The target is bL9, a protein of the bacterial large ribosomal subunit. The antibody Fv is modelled against a site near its N terminus, comprising the Ile9–Thr12 loop, the His19–Val21 strand, Ser22, and a helical stretch bearing Asp23, Tyr25, Tyr29 and Arg33.

Target sequence: MKVILQKDIKGTGKKGELHEVSDGYARNYLFPRGLAVEASKNALNELENREAAKAHHLAEEKKQAEENAKVIETKTLSIKAKAGASGRLFGAVTAKEIAEELKAQTGIAVDKRKIITPEIKAYGEYTCEVKLNQGITAKLMVQIGE

Starting Fv: VH: QVQLQESGPGLVKPSETLSLTCTVSGFIYDVGLDHWVRQAPGKGLEWLGVITDDGVTYYNTPFTSRLTISVDTSKNQFSLKLSSVTAADTAVYYCARHNLDDDFHWGQGTLVTVSS VL: EIVLTQSPDFQSVTPKEKVTITCRASQSIRKDLHWYQQKPDQSPKLLIKHASTLLSGIPSRFSGSGSGTDFTLTINSLEAEDAATYYCQQDYSLLLTFGQGTKLEIK

All structures and outcomes here come from computation, not measurement. Antibody numbering is sequential along each chain. Each mutant is compared with the parent sequence, the best design so far, which changes only where stated.

Tyr29Arg replaces a heavy-chain ring that rests on target Gly11 and Thr12. In this mutant, the predicted interaction is preserved. The arginine only grazes target Lys10, suggesting that the ring's packing is dispensable.

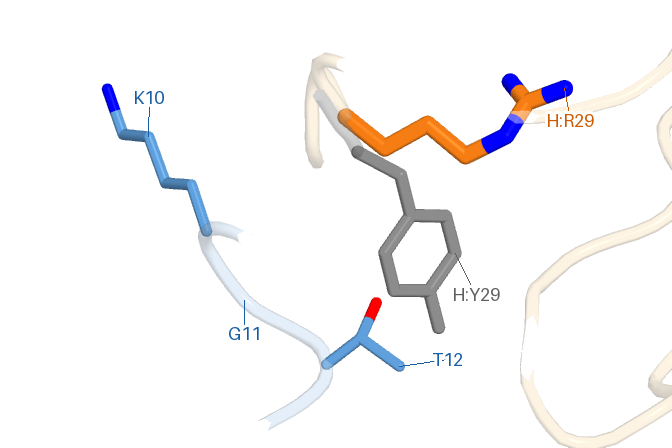
Heavy-chain Tyr29Arg beside target Lys10, Gly11 and Thr12, with the old side chain gray, the new one orange and target residues blue. Throughout, dashed lines are the polar contacts of just the one model drawn; the text counts only contacts that most of the models share.

Heavy-chain Asn99Leu alters a CDR-H3 residue whose backbone hydrogen-bonds to target Tyr25. The mutant is predicted to outperform the parent sequence and is carried forward. Leucine only brushes that tyrosine, and heavy-chain Tyr29 loses its packing, so the contacts do not explain the gain.

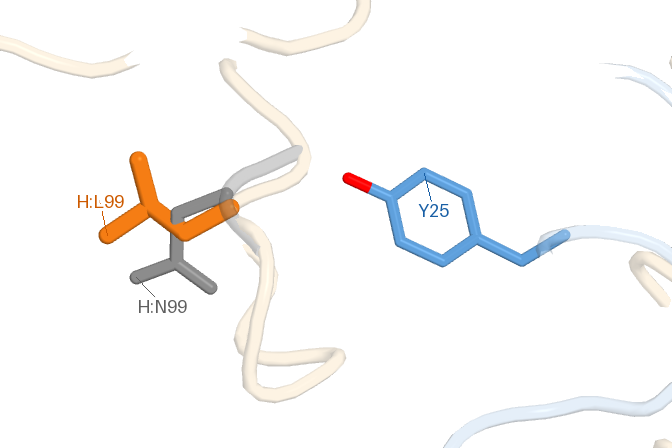
Heavy-chain Asn99Leu beside target Tyr25.

Heavy-chain Gly32Ala and Leu33Tyr are combined with light-chain Tyr92Gly. The original residues respectively hydrogen-bond to target Tyr29, lie against target Tyr25 and Tyr29, and contact target Arg27 and Asn28. The expected effect is far weaker binding. No reliable pose emerges, and no single replacement can be blamed.

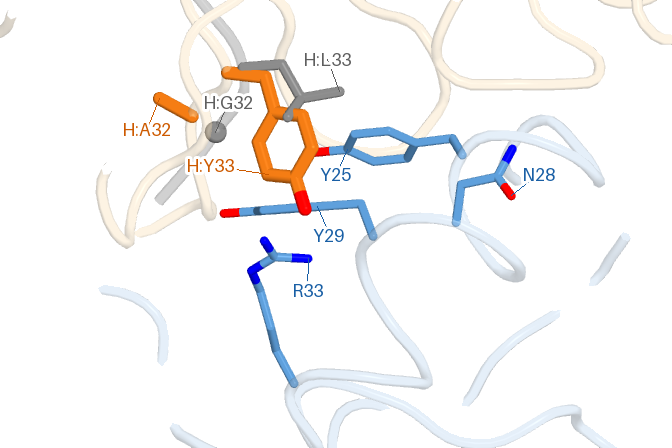
Heavy-chain Leu33Tyr and Gly32Ala, overlaid on the parent pose, with target Tyr25, Asn28, Tyr29 and Arg33.

Light-chain Asp32Gln removes an acid that sits near target Asp23, touches Ser22 and hydrogen-bonds to the Asp23 and Gly24 backbone. It is a predicted loss for binding. Glutamine keeps only the Ser22 contact, so the lost hydrogen bonds may outweigh any relief of charge repulsion.

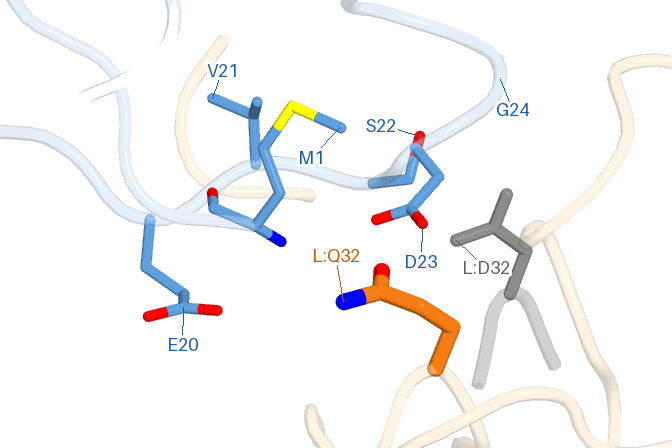
Light-chain Asp32Gln with target Ser22, Asp23 and Gly24.

Heavy-chain Asp102Gly deletes a side chain that touches target Val21 and hydrogen-bonds to Ser22. In this mutant, the modelled interaction is maintained. Glycine makes no lasting contact, but new packing elsewhere, including heavy-chain Leu100 against target Val21, may compensate.

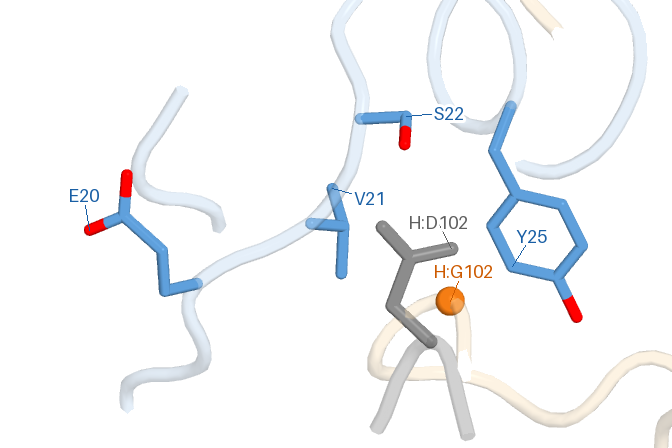
Heavy-chain Asp102Gly near target Val21 and Ser22.

Heavy-chain Asp54Glu lengthens an acid that forms a salt bridge with target Arg33. The mutant is predicted to underperform the parent sequence. The bridge persists and heavy-chain Asp53 adds another, leaving the decline unexplained by contacts.

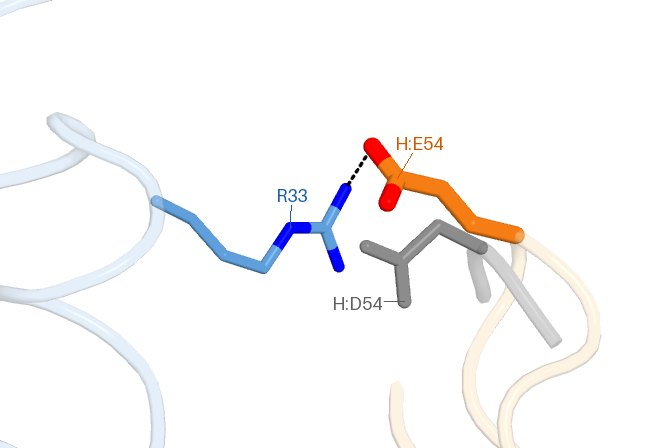
Heavy-chain Asp54Glu beside target Arg33.

Light-chain Tyr92Ser changes a residue that leans on target Arg27 and hydrogen-bonds through its backbone to Arg27 and Asn28. Binding is expected to be neither stronger nor weaker. Serine makes a backbone hydrogen bond to target Gly24 instead, suggesting that the ring is not essential.

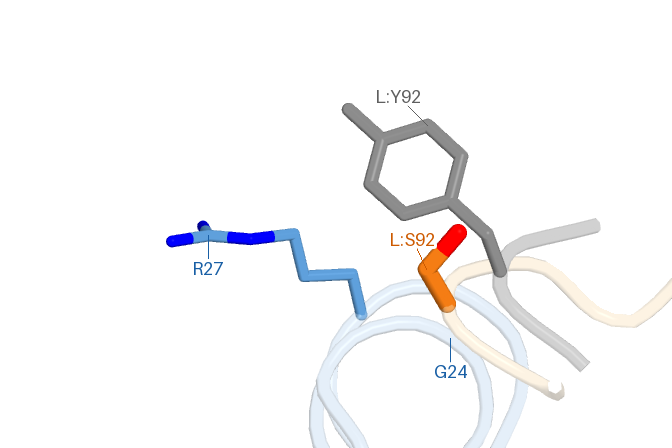
Light-chain Tyr92Ser with target Gly24 and Arg27.

Heavy-chain Asp30Tyr and His98Ile accompany light-chain Tyr92Pro. In the parent, the aspartate skims target Ile9 and Lys10, the histidine meets target Tyr25, and the tyrosine contacts target Arg27 and Asn28. The combination is a predicted loss for binding. Its pose is uncertain; proline may distort a hydrogen-bonding backbone, but its effect is not isolated.

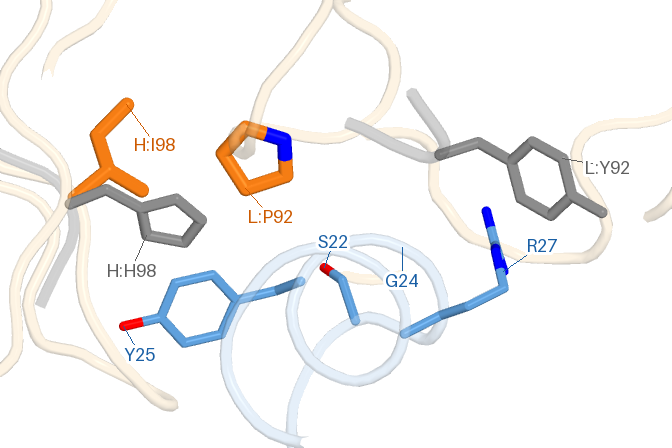
Light-chain Tyr92Pro and heavy-chain His98Ile, overlaid on the parent pose, with target Gly24, Tyr25 and Arg27.

Heavy-chain Thr52Asp puts a charge where threonine packs against target Tyr29 and Arg33. In this mutant, the computed interaction is weakened. The new aspartate and heavy-chain Asp53 both pair with Arg33, but position 52 no longer touches the tyrosine. Extra salt bridges from this already acidic loop may not repay the lost packing.

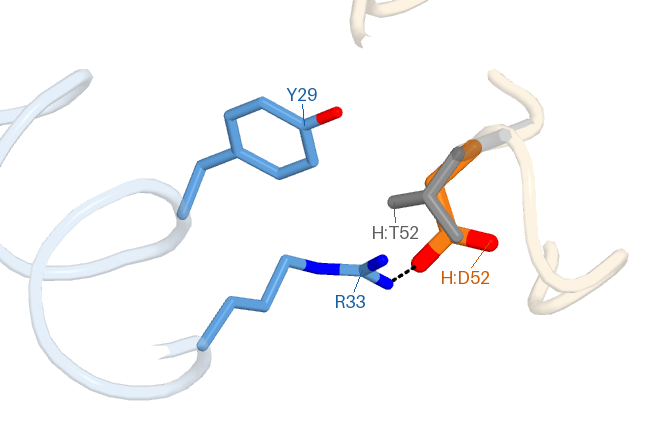
Heavy-chain Thr52Asp with target Tyr29 and Arg33.

Heavy-chain His98Glu replaces a ring lying against target Tyr25. The mutant is predicted to perform like the parent sequence. Glutamate packs against the same tyrosine, so this contact apparently does not require a ring.

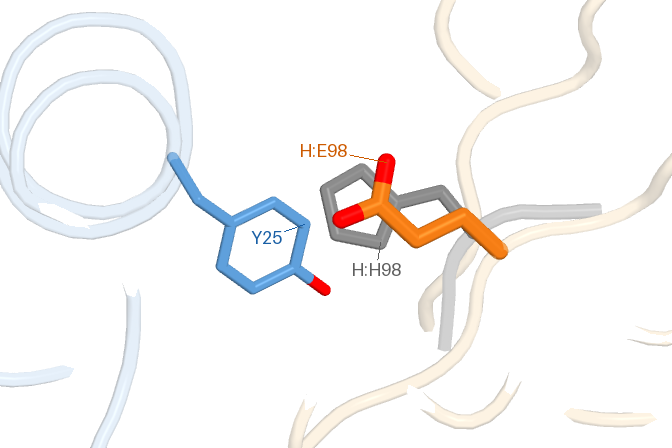
Heavy-chain His98Glu beside target Tyr25.

Heavy-chain Tyr29Val and Asp101Glu are joined by light-chain Asp32Asn. The old residues respectively graze target Lys10 and Thr12, hydrogen-bond to target His19, and engage target Ser22–Gly24. Expected binding is about unchanged. Valine meets target Gly11 and Thr12, glutamate retains the His19 bond, and asparagine hydrogen-bonds to both the backbone and side chain of target Asp23. Each seems a workable substitute, although opposing effects could cancel.

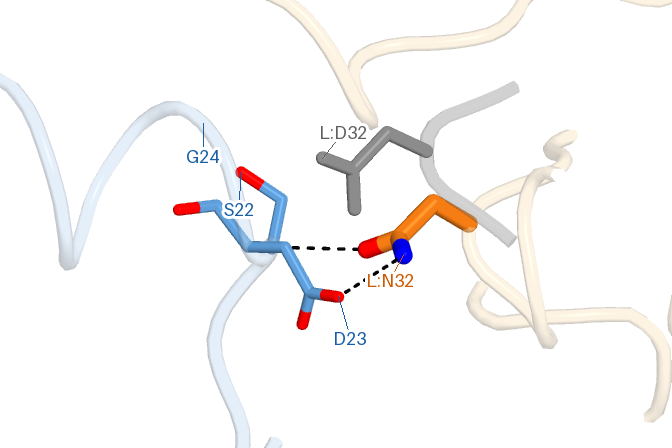
Light-chain Asp32Asn with target Ser22, Asp23 and Gly24.

Heavy-chain Leu100Asn changes a side chain nestled among target Leu5, Thr12 and Leu30. It is a predicted loss for binding. The mutant cannot be placed reliably, but a polar amide is probably a poor match for this largely hydrophobic patch.

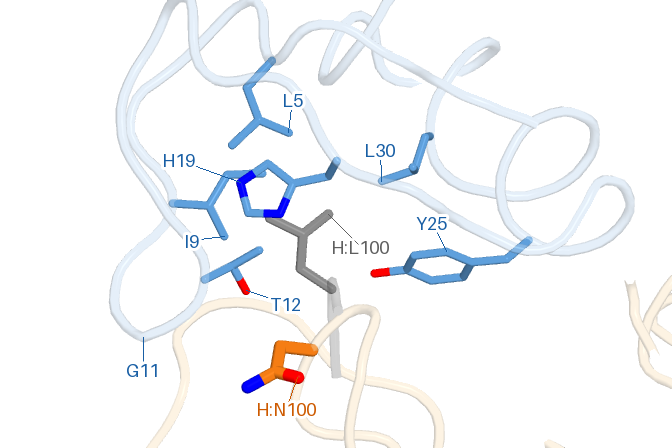
Heavy-chain Leu100Asn among target Leu5, Ile9, Thr12, Tyr25 and Leu30.

Heavy-chain Gly32Tyr adds a large ring to a residue whose backbone hydrogen-bonds to target Tyr29. The predicted interaction is strengthened, and this mutant becomes the parent sequence. The backbone bond remains, while heavy-chain Phe27, Tyr29 and Leu100 gain packing against target Lys10, Gly11 and Val21, respectively. The ring makes no target contact itself and may act by settling the surrounding loops.

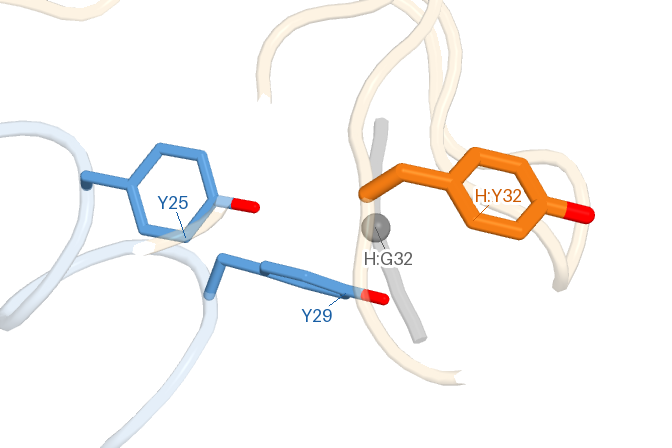
Heavy-chain Gly32Tyr with target Tyr25 and Tyr29.

Heavy-chain Tyr29Lys replaces a ring that now rests on target Gly11. The mutant is predicted to fall short of the parent sequence. Lysine still reaches Gly11, but heavy-chain Phe27 and Asp30 lose contacts with target Lys10, which may account for the decline.

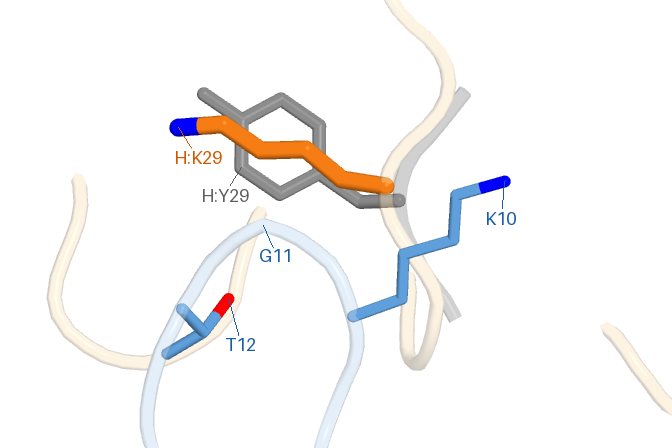
Heavy-chain Tyr29Lys beside target Lys10, Gly11 and Thr12.

Heavy-chain Val31Pro and Asp54Ser are combined with light-chain Asp91Glu. The original residues supply, in order, packing against target Ile9, Tyr29 and Leu35, the salt bridge to target Arg33, and a hydrogen bond to target Ser22. The expected effect is much weaker binding. No dependable pose is obtained, possibly because separate parts of the interface are disturbed at once.

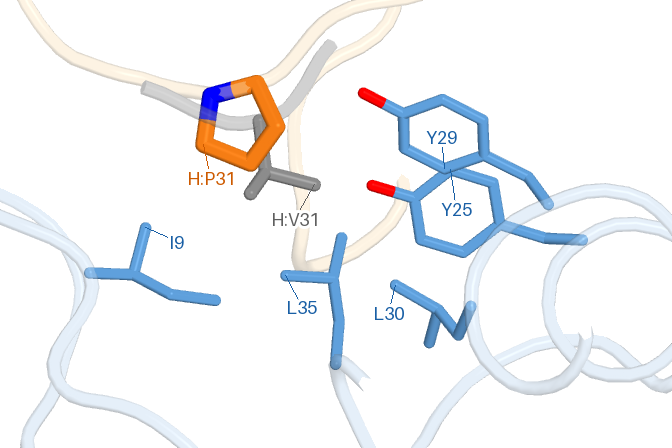
Heavy-chain Val31Pro among target Ile9, Tyr29 and Leu35.

Heavy-chain Asp101Asn neutralizes an acid that touches and hydrogen-bonds to target His19. It is a computed loss for binding. Both contacts survive, which suggests that the charge matters, consistent with the tolerance of glutamate in the earlier combination.

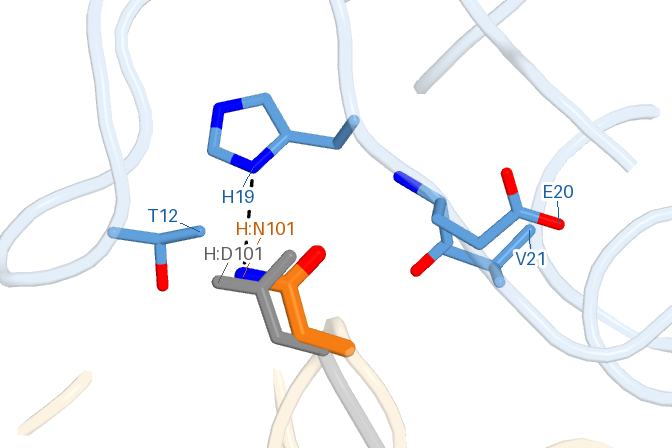
Heavy-chain Asp101Asn near target His19, Glu20 and Val21.

Heavy-chain Tyr29Lys, Val31Gly and Asp102Tyr are made together. In the parent, the tyrosine touches target Gly11, the valine meets target Ile9, Tyr29 and Leu35, and the aspartate has no stable partner. The predicted interaction is strengthened, and all three replacements are kept. Lysine retains the Gly11 contact, the glycine backbone hydrogen-bonds to target Tyr25, and the new tyrosine makes no persistent contact. Heavy-chain Asp30 and Asp101 gain hydrogen bonds to target Thr12 and Glu20, respectively. Glycine may let CDR-H1 settle differently, but no replacement can be credited individually, and Tyr29Lys alone is unfavorable.

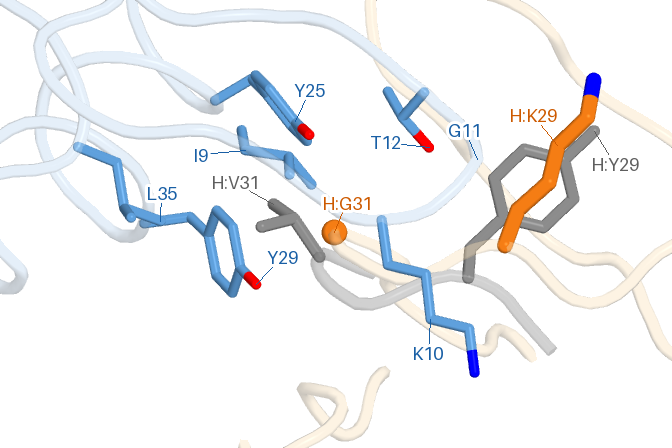
Heavy-chain Val31Gly and Tyr29Lys with target Ile9, Gly11, Tyr25, Tyr29 and Leu35.

The best design of the series carries heavy-chain Tyr29Lys, Val31Gly, Gly32Tyr, Asn99Leu and Asp102Tyr, with the light chain unchanged. It ranks far above the starting Fv in the predictions, and its interface is modelled with moderate confidence.

Final Fv: VH: QVQLQESGPGLVKPSETLSLTCTVSGFIKDGYLDHWVRQAPGKGLEWLGVITDDGVTYYNTPFTSRLTISVDTSKNQFSLKLSSVTAADTAVYYCARHLLDYDFHWGQGTLVTVSS VL: EIVLTQSPDFQSVTPKEKVTITCRASQSIRKDLHWYQQKPDQSPKLLIKHASTLLSGIPSRFSGSGSGTDFTLTINSLEAEDAATYYCQQDYSLLLTFGQGTKLEIK

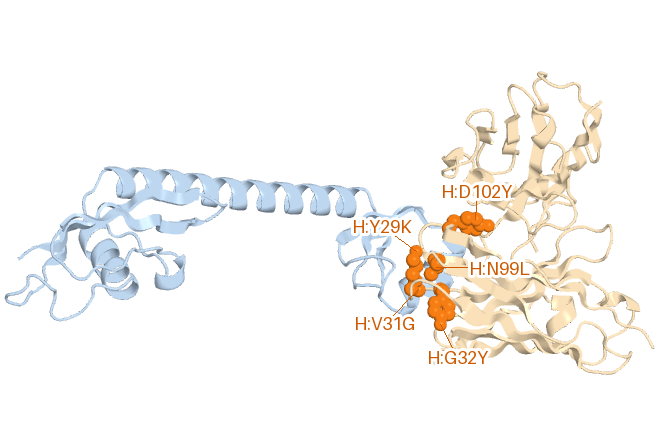
The final complex, with the target pale blue, the Fv pale orange and side chains that differ from the start as orange spheres.

Against this target, the predictions favor a hydrophobic center with polar contacts around it. Heavy-chain position 100 appears to need a nonpolar side chain such as leucine, which in the final model lies against target Thr12, His19, Val21 and Tyr25. Heavy-chain Leu33 covers target Tyr25 and Tyr29, with heavy-chain Thr52 also packing against the latter. Around this center, the favored residues are an acid at heavy-chain 101 facing target His19, aspartate at heavy-chain 54 facing target Arg33, and a short hydrogen-bonding side chain at light-chain 32 for the target Asp23 backbone. Heavy-chain Tyr32 and Leu99 are also favored, probably for indirect effects on the loops, while heavy-chain 98 and 102 and light-chain 92 tolerate some variation.

The predictions argue against a polar amide at heavy-chain 100, neutralizing heavy-chain 101, adding an acid at heavy-chain 52, lengthening the one at heavy-chain 54, and glutamine at light-chain 32. Both proline-containing combinations also fare poorly, although proline is never tested alone. Lysine at heavy-chain 29 is best avoided unless the replacements at heavy-chain 31 and 102 accompany it.